# Side-chain replacements in a minibinder against a bacteriophage protein

The starting design is an 82-residue helical minibinder directed at a bacteriophage protein from Alphaproteobacteria, possibly a single domain of it.

Target sequence: MFGLGDVITDHNGKTYIFVRATAAIAQFDVITFDETHSGVVAPLSLSNDARGDRAAVAPFAFASGEYGWVQIYGACTMNVLASCAANVRLNTTGTAGSLDDDGTTGAMQVEGIFLTTARGGTNGSAAGILNWPIISVTL

Starting design: DEEEEEEEKILIQAAVSFLALILGASDVSDFREKVRSSDSIEDQLDALREFVRENSEEIEVALSGFEGSMPDKFREFIEEVQ

Predicted starting complex, target first:
Amino acid sequence: MFGLGDVITDHNGKTYIFVRATAAIAQFDVITFDETHSGVVAPLSLSNDARGDRAAVAPFAFASGEYGWVQIYGACTMNVLASCAANVRLNTTGTAGSLDDDGTTGAMQVEGIFLTTARGGTNGSAAGILNWPIISVTL
Amino acid sequence: DEEEEEEEKILIQAAVSFLALILGASDVSDFREKVRSSDSIEDQLDALREFVRENSEEIEVALSGFEGSMPDKFREFIEEVQ
């Protein structure tokens, strides 16, 4: 009926994938998940074995161990650090689940994810766009 | 057994999460919390049954605008657990 890794698309063109949260996830957090569809808020760095893991945005909060739908395509709201710019490449940060554009050495670049509206002077959520994001190179 | 219980938990949580997507997470937050705070699969199913019954018109409107086979899969699950 429903299973991990199932994909659905709503009438607004947003695509979601079914995952299990292995720890708590806050609303709009960027998460990473592997081939088993076990998800965690995106940390600053992952082991080399995690290159190519997928990323997504949580449309609402998850408790630890909870299953649910996370967004992988379309317009979204996502957590970022202050002054994160629109239309540039994004990377992970020391604030798990929030991305930035600062190119911090040791962070991971996340492909297929962009802000469409720049973030203001405080950390928080901003409008973005998703196209099947992945965890890419270490910077 | 633990495997069957986990499978039923997965199905319930998929349905509850789907309802949050189609109806709006803030609009169903009390329902999600009721399911989270339930200690047994049967109590979780009861919460889902009650919610679907009480909100059937809104759910059908939301389903009618949704693509693919998910609306039918959702209806099949709800019918199965009635």

All structures and changes in binding described here are predictions, not measurements.

The binder's first helix lies across the target's strands, meeting target Phe18, Tyr67 and Trp69. From the second helix, Arg32 and Arg36 form salt bridges with target Glu66. Binder Phe66, in a loop, covers target Ile8, Thr9 and Asp10, while the fourth helix rests against target Met1 and Phe2. Each mutant is compared with the baseline, the best design up to that point.

## 1. K9L/Q13I/G65D

The predicted effect of K9L/Q13I/G65D on binding is strongly negative. In the baseline, binder Lys9 and Gln13 lie against target Tyr67, and the backbone of binder Gly65 hydrogen-bonds to target His11. The mutant cannot be placed reliably on the target, so its contacts offer no explanation.

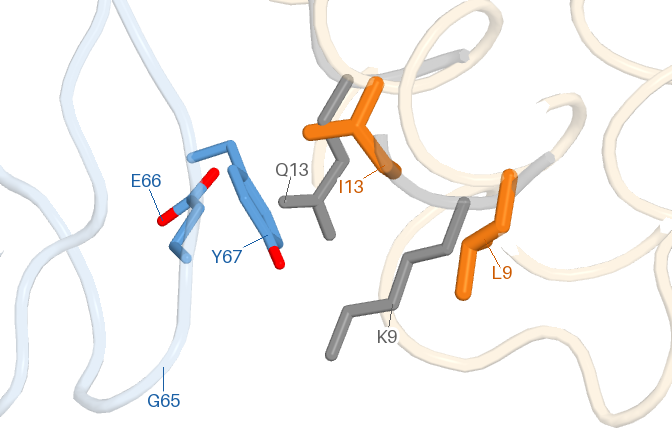
Q13I and K9L near target Gly65, Glu66 and Tyr67, with old side chains in gray, new ones in orange and target residues in blue. Only one of the repeated predictions is pictured each time, with dashes for its possible hydrogen bonds; the text goes by what most predictions agree on, which may be fewer bonds.

## 2. F18P/F66L/F74L

Here F18P/F66L/F74L is examined. Predicted binding is greatly diminished, and no dependable bound arrangement emerges. Binder Phe18 and Phe66 both touch target Ile8 in the baseline, while binder Phe74 only grazes target Phe2. Proline may disrupt the first helix, but its effect cannot be separated from that of the leucines.

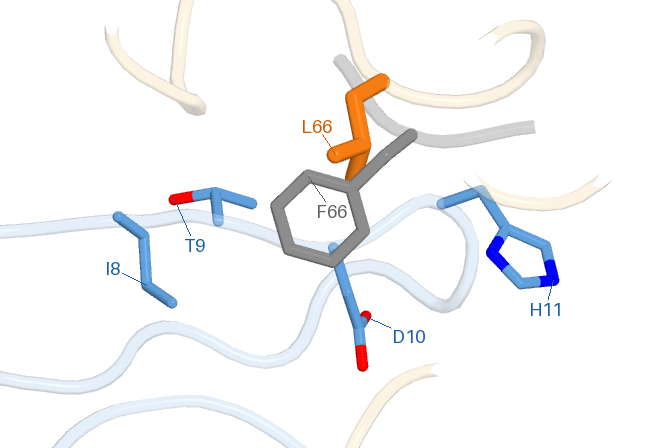
F66L beside target Ile8, Thr9, Asp10 and His11.

## 3. L21W

With L21W, the binder is expected to grip the target far worse. Binder Leu21 sits among target Tyr16, Pro59, Phe60 and Trp69. Tryptophan keeps only Tyr16 of these, hydrogen-bonding to it and turning toward target Ile8 and Asp10. The salt bridge from binder Arg32 to target Glu66 also disappears. The indole is probably too bulky for the hollow that leucine fills.

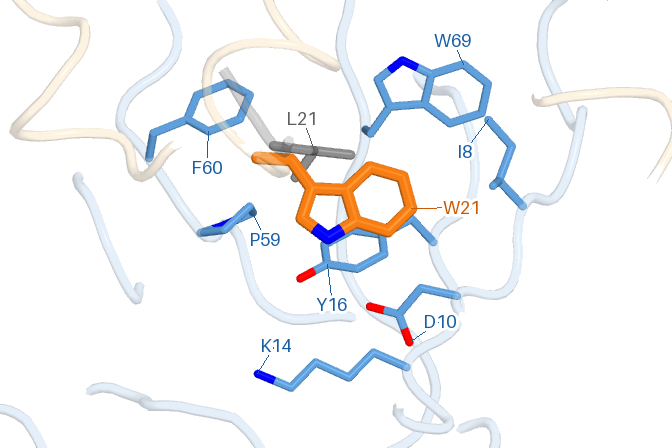
L21W among target Ile8, Asp10, Tyr16, Pro59, Phe60 and Trp69.

## 4. E6L

Seemingly, the E6L mutant's computed affinity is about the same as the baseline's. Binder Glu6 rests against target Tyr67 and hydrogen-bonds to it, whereas leucine hardly reaches it. This bond near the start of the helix appears dispensable, perhaps because water competes for it.

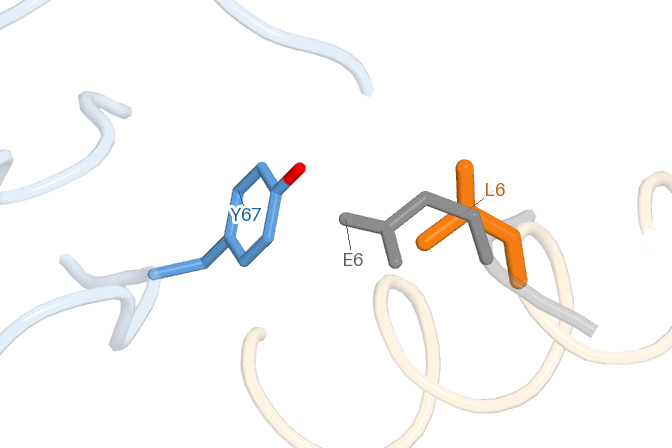
E6L next to target Tyr67.

## 5. F66Y

The model output for F66Y is essentially unaltered binding. Like the phenylalanine, binder Tyr66 covers target Thr9 and Asp10, although it loses contact with target Ile8. The added hydroxyl finds no hydrogen-bond partner on the target, and the two rings seem interchangeable.

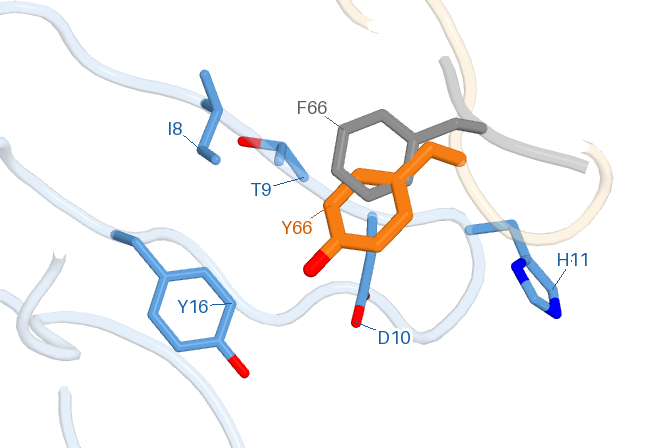
F66Y beside target Ile8, Thr9, Asp10 and Tyr16.

## 6. Q13I

The effect of Q13I alone on modelled binding is sharply negative. Binder Gln13 spans target Glu66 and Tyr67 and hydrogen-bonds to the latter's backbone. Isoleucine retains only the packing against Tyr67, and neighbouring binder residues Ile10 and Ser17 lose contact with target Phe18 and Gly68, respectively. A short, β-branched side chain plausibly seats the helix poorly here, which may also have contributed to the first mutant's loss.

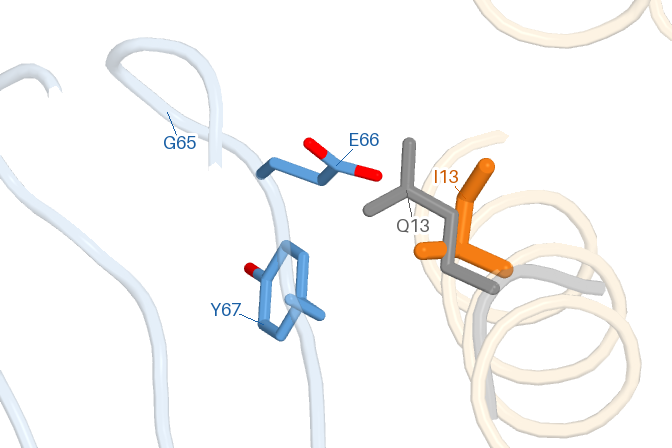
Q13I near target Gly65, Glu66 and Tyr67.

## 7. I10Y/F18H/L21M

Here I10Y/F18H/L21M is examined. Binding is predicted to fall steeply. All three replacements alter the hydrophobic face of the first helix, where binder Ile10 meets target Phe18 and Tyr67, binder Phe18 meets target Ile8, and binder Leu21 fills its hollow. The mutant's position on the target is too uncertain to single out a cause.

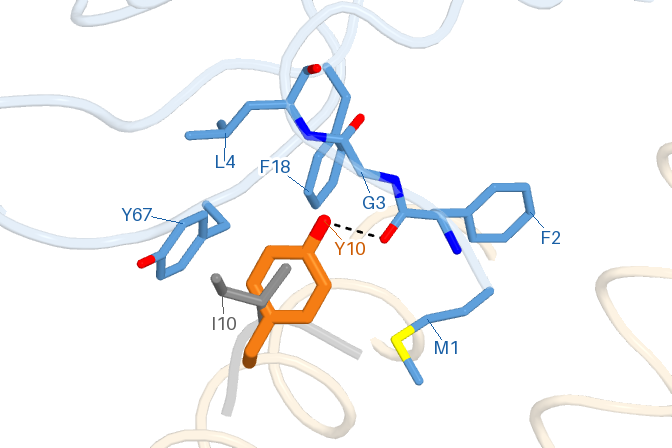
I10Y near target Phe2, Gly3, Phe18 and Tyr67.

## 8. L11I/G65R/F66Y

With L11I/G65R/F66Y, the predicted grip is about the same. Binder Ile11 keeps target Phe2 but gives up Met1. Binder Arg65 retains backbone hydrogen bonding to target His11 and adds packing against it, while binder Tyr66 preserves the phenylalanine's contacts. These changes are either individually minor or offset one another.

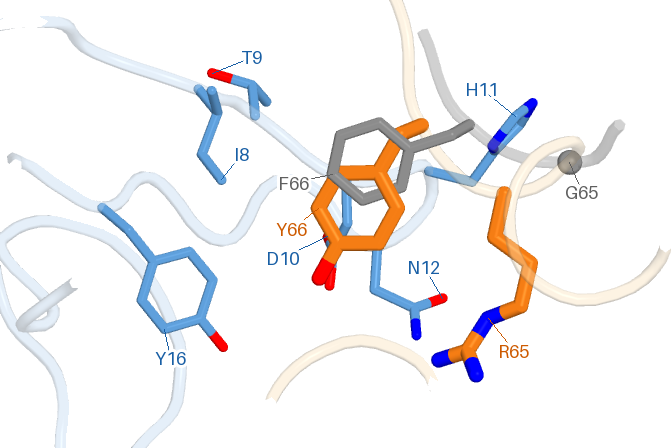
F66Y and G65R along target Ile8, Thr9, Asp10 and His11.

## 9. E6Y/F66L/E80Y

Compared with the baseline, E6Y/F66L/E80Y has a much lower computed affinity. Binder Tyr6 still hydrogen-bonds to target Tyr67, and binder Tyr80 makes no lasting contact where glutamate brushed target Met1. Binder Leu66 reaches target Asp10 but no longer Ile8 or Thr9. Losing the broad aromatic ring is a plausible cause, though F66L is not tested alone.

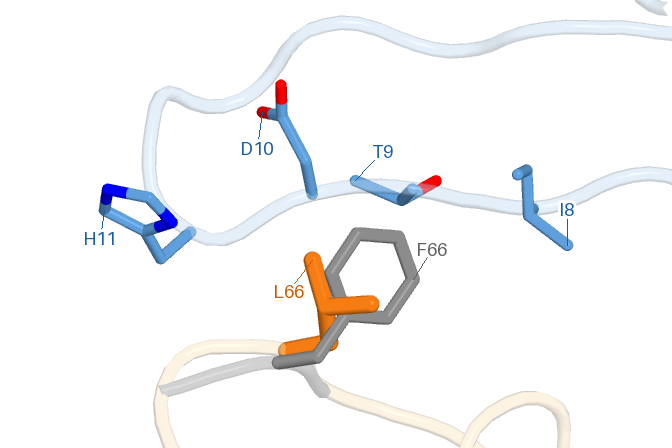
F66L near target Ile8, Thr9, Asp10 and His11.

## 10. E67R

For E67R, the model returns little change in binding. Binder Glu67 only skims target Thr9, Asp10 and His11. Arginine lies against His11 and forms a main-chain hydrogen bond with Thr9, but no salt bridge with Asp10. Charge at this loop position seems to matter little.

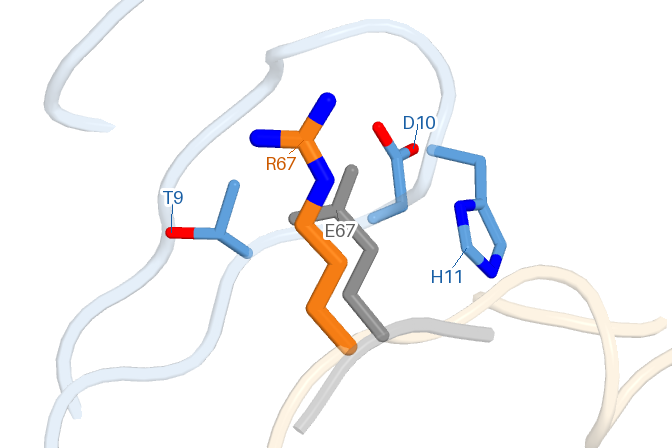
E67R beside target Thr9, Asp10 and His11.

## 11. I10M

The predicted effect of I10M on binding is positive. Binder Met10 touches the same target residues as isoleucine, Phe18 and Tyr67, and elsewhere binder Ser17 gains contact with target Phe60. The contacts alone do not explain the gain, but flexible, unbranched methionine may fit the aromatic rings more closely and generally suits a helix better. This mutant becomes the baseline.

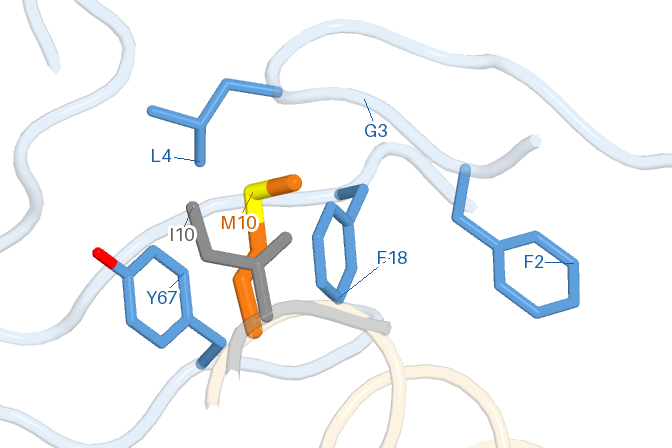
I10M among target Phe2, Gly3, Leu4, Phe18 and Tyr67.

## 12. Q13Y/S64E/F66W

Here Q13Y/S64E/F66W is examined. Modelled binding is enhanced. Binder Trp66 keeps target Ile8, Thr9 and Asp10 and extends to Tyr16. Binder Glu64, like the serine, hydrogen-bonds to target His11 through its backbone, and binder Met10 now also reaches target Gly3.

Binder Tyr13 lacks glutamine's hydrogen bond but still spans target Glu66 and Tyr67, suggesting that isoleucine's weakness is reach or shape more than the missing bond. Broader aromatic coverage may explain the gain, although no replacement can be credited individually. All three are carried forward.

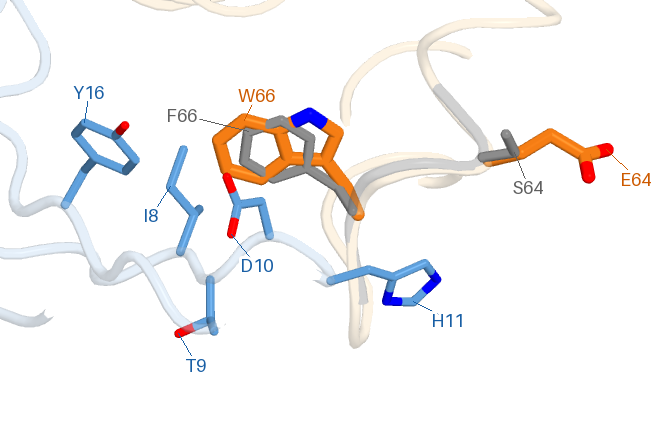
F66W and S64E near target Ile8, Thr9, Asp10, His11 and Tyr16.

## 13. A14W/F18L/W66N

With A14W/F18L/W66N, the binder is predicted to hold the target less well. Binder Trp14 keeps alanine's contacts and adds packing against target Trp69 and a hydrogen bond to target Asp6. Binder Leu18 shifts from target Ile8 to Trp69. Binder Asn66 hydrogen-bonds to target His11 but abandons Ile8, Thr9 and Tyr16, while binder Glu64 and Gly65 lose their bonds to His11. The new polar contacts may not repay the lost aromatic packing, though crowding by binder Trp14 is also possible.

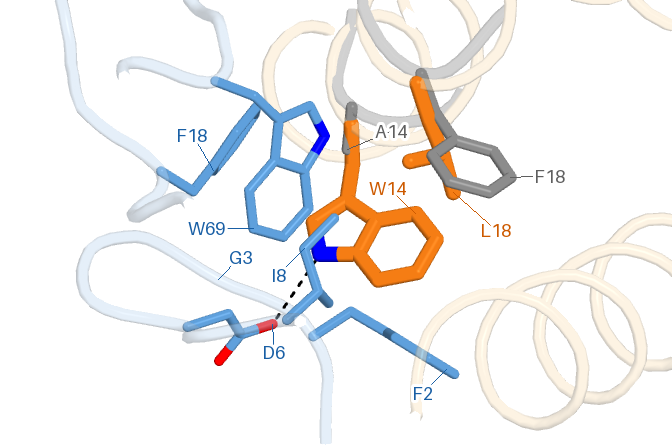
A14W and F18L among target Phe2, Asp6, Ile8, Phe18 and Trp69.

## 14. Y13W

The Y13W mutant's expected affinity seems to match the baseline's. Binder Trp13 covers target Glu66 and Tyr67, as tyrosine does. Either ring apparently spans this surface, and extra bulk brings no evident benefit.

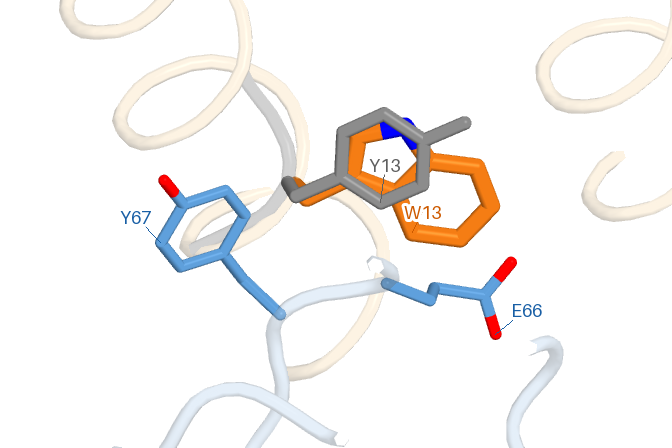
Y13W against target Glu66 and Tyr67.

## 15. E76Q

The computed result for E76Q is virtually unchanged binding. In the fourth helix, binder Glu76 has only marginal contact with target Met1, and neutral glutamine settles against it more fully. This contact with the target's N-terminus probably contributes little.

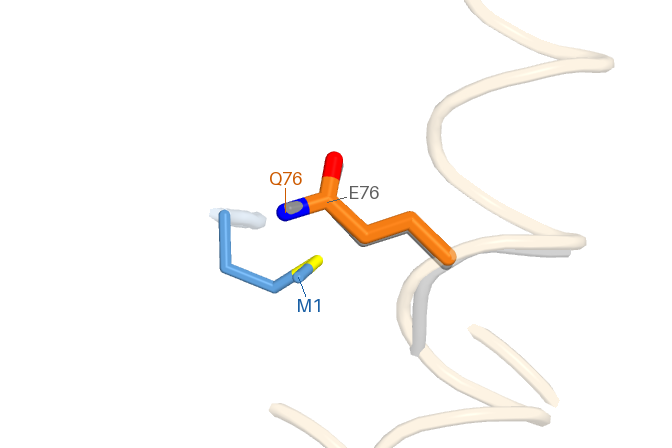
E76Q next to target Met1.

## 16. L11V

The effect of L11V on predicted binding is about neutral. Binder Leu11 touches target Met1 and Phe2, whereas the smaller valine keeps only Met1. Together with the earlier isoleucine mutant, this suggests a position tolerant of different aliphatic shapes.

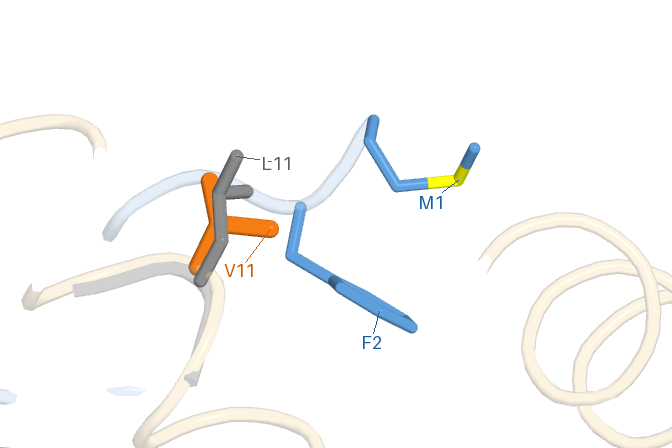
L11V beside target Met1 and Phe2.

## The best design and what the target favors

The best design is mutant 12, which carries I10M/Q13Y/S64E/F66W. Its interface is modelled with confidence, and its predicted binding is far better than that of the starting design.

Final design: DEEEEEEEKMLIYAAVSFLALILGASDVSDFREKVRSSDSIEDQLDALREFVRENSEEIEVALEGWEGSMPDKFREFIEEVQ

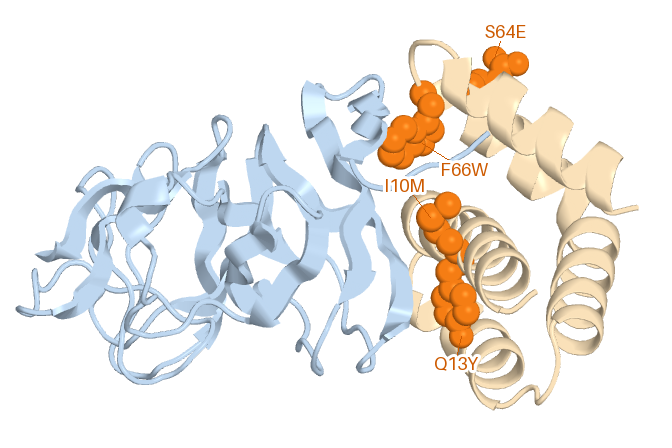
The whole final complex, with the target in pale blue, the binder in pale orange and side chains that differ from the start as orange spheres.

The predictions favor a first helix fitted closely to the target's aromatic surface. Binder position 10 does best with methionine against target Phe18 and Tyr67. Position 13 suits a side chain spanning target Glu66 and Tyr67, such as glutamine, tyrosine or tryptophan, and position 21 suits leucine among target Tyr16, Pro59, Phe60 and Trp69. In the loop, binder position 66 appears to need an aromatic ring, with tryptophan also reaching target Tyr16. The best design retains binder Ala14 and Phe18, the arginine salt bridges to target Glu66, and binder Met70 and Phe77 against target Phe2, though none is tested alone.

Binder positions 6, 11, 67 and 76 tolerate the single replacements tried, without predicted gain. The predictions argue most clearly against isoleucine at binder position 13 and tryptophan at 21. With less certainty, because these appear only in combinations, they also disfavor leucine or asparagine at 66 and replacing binder Phe18.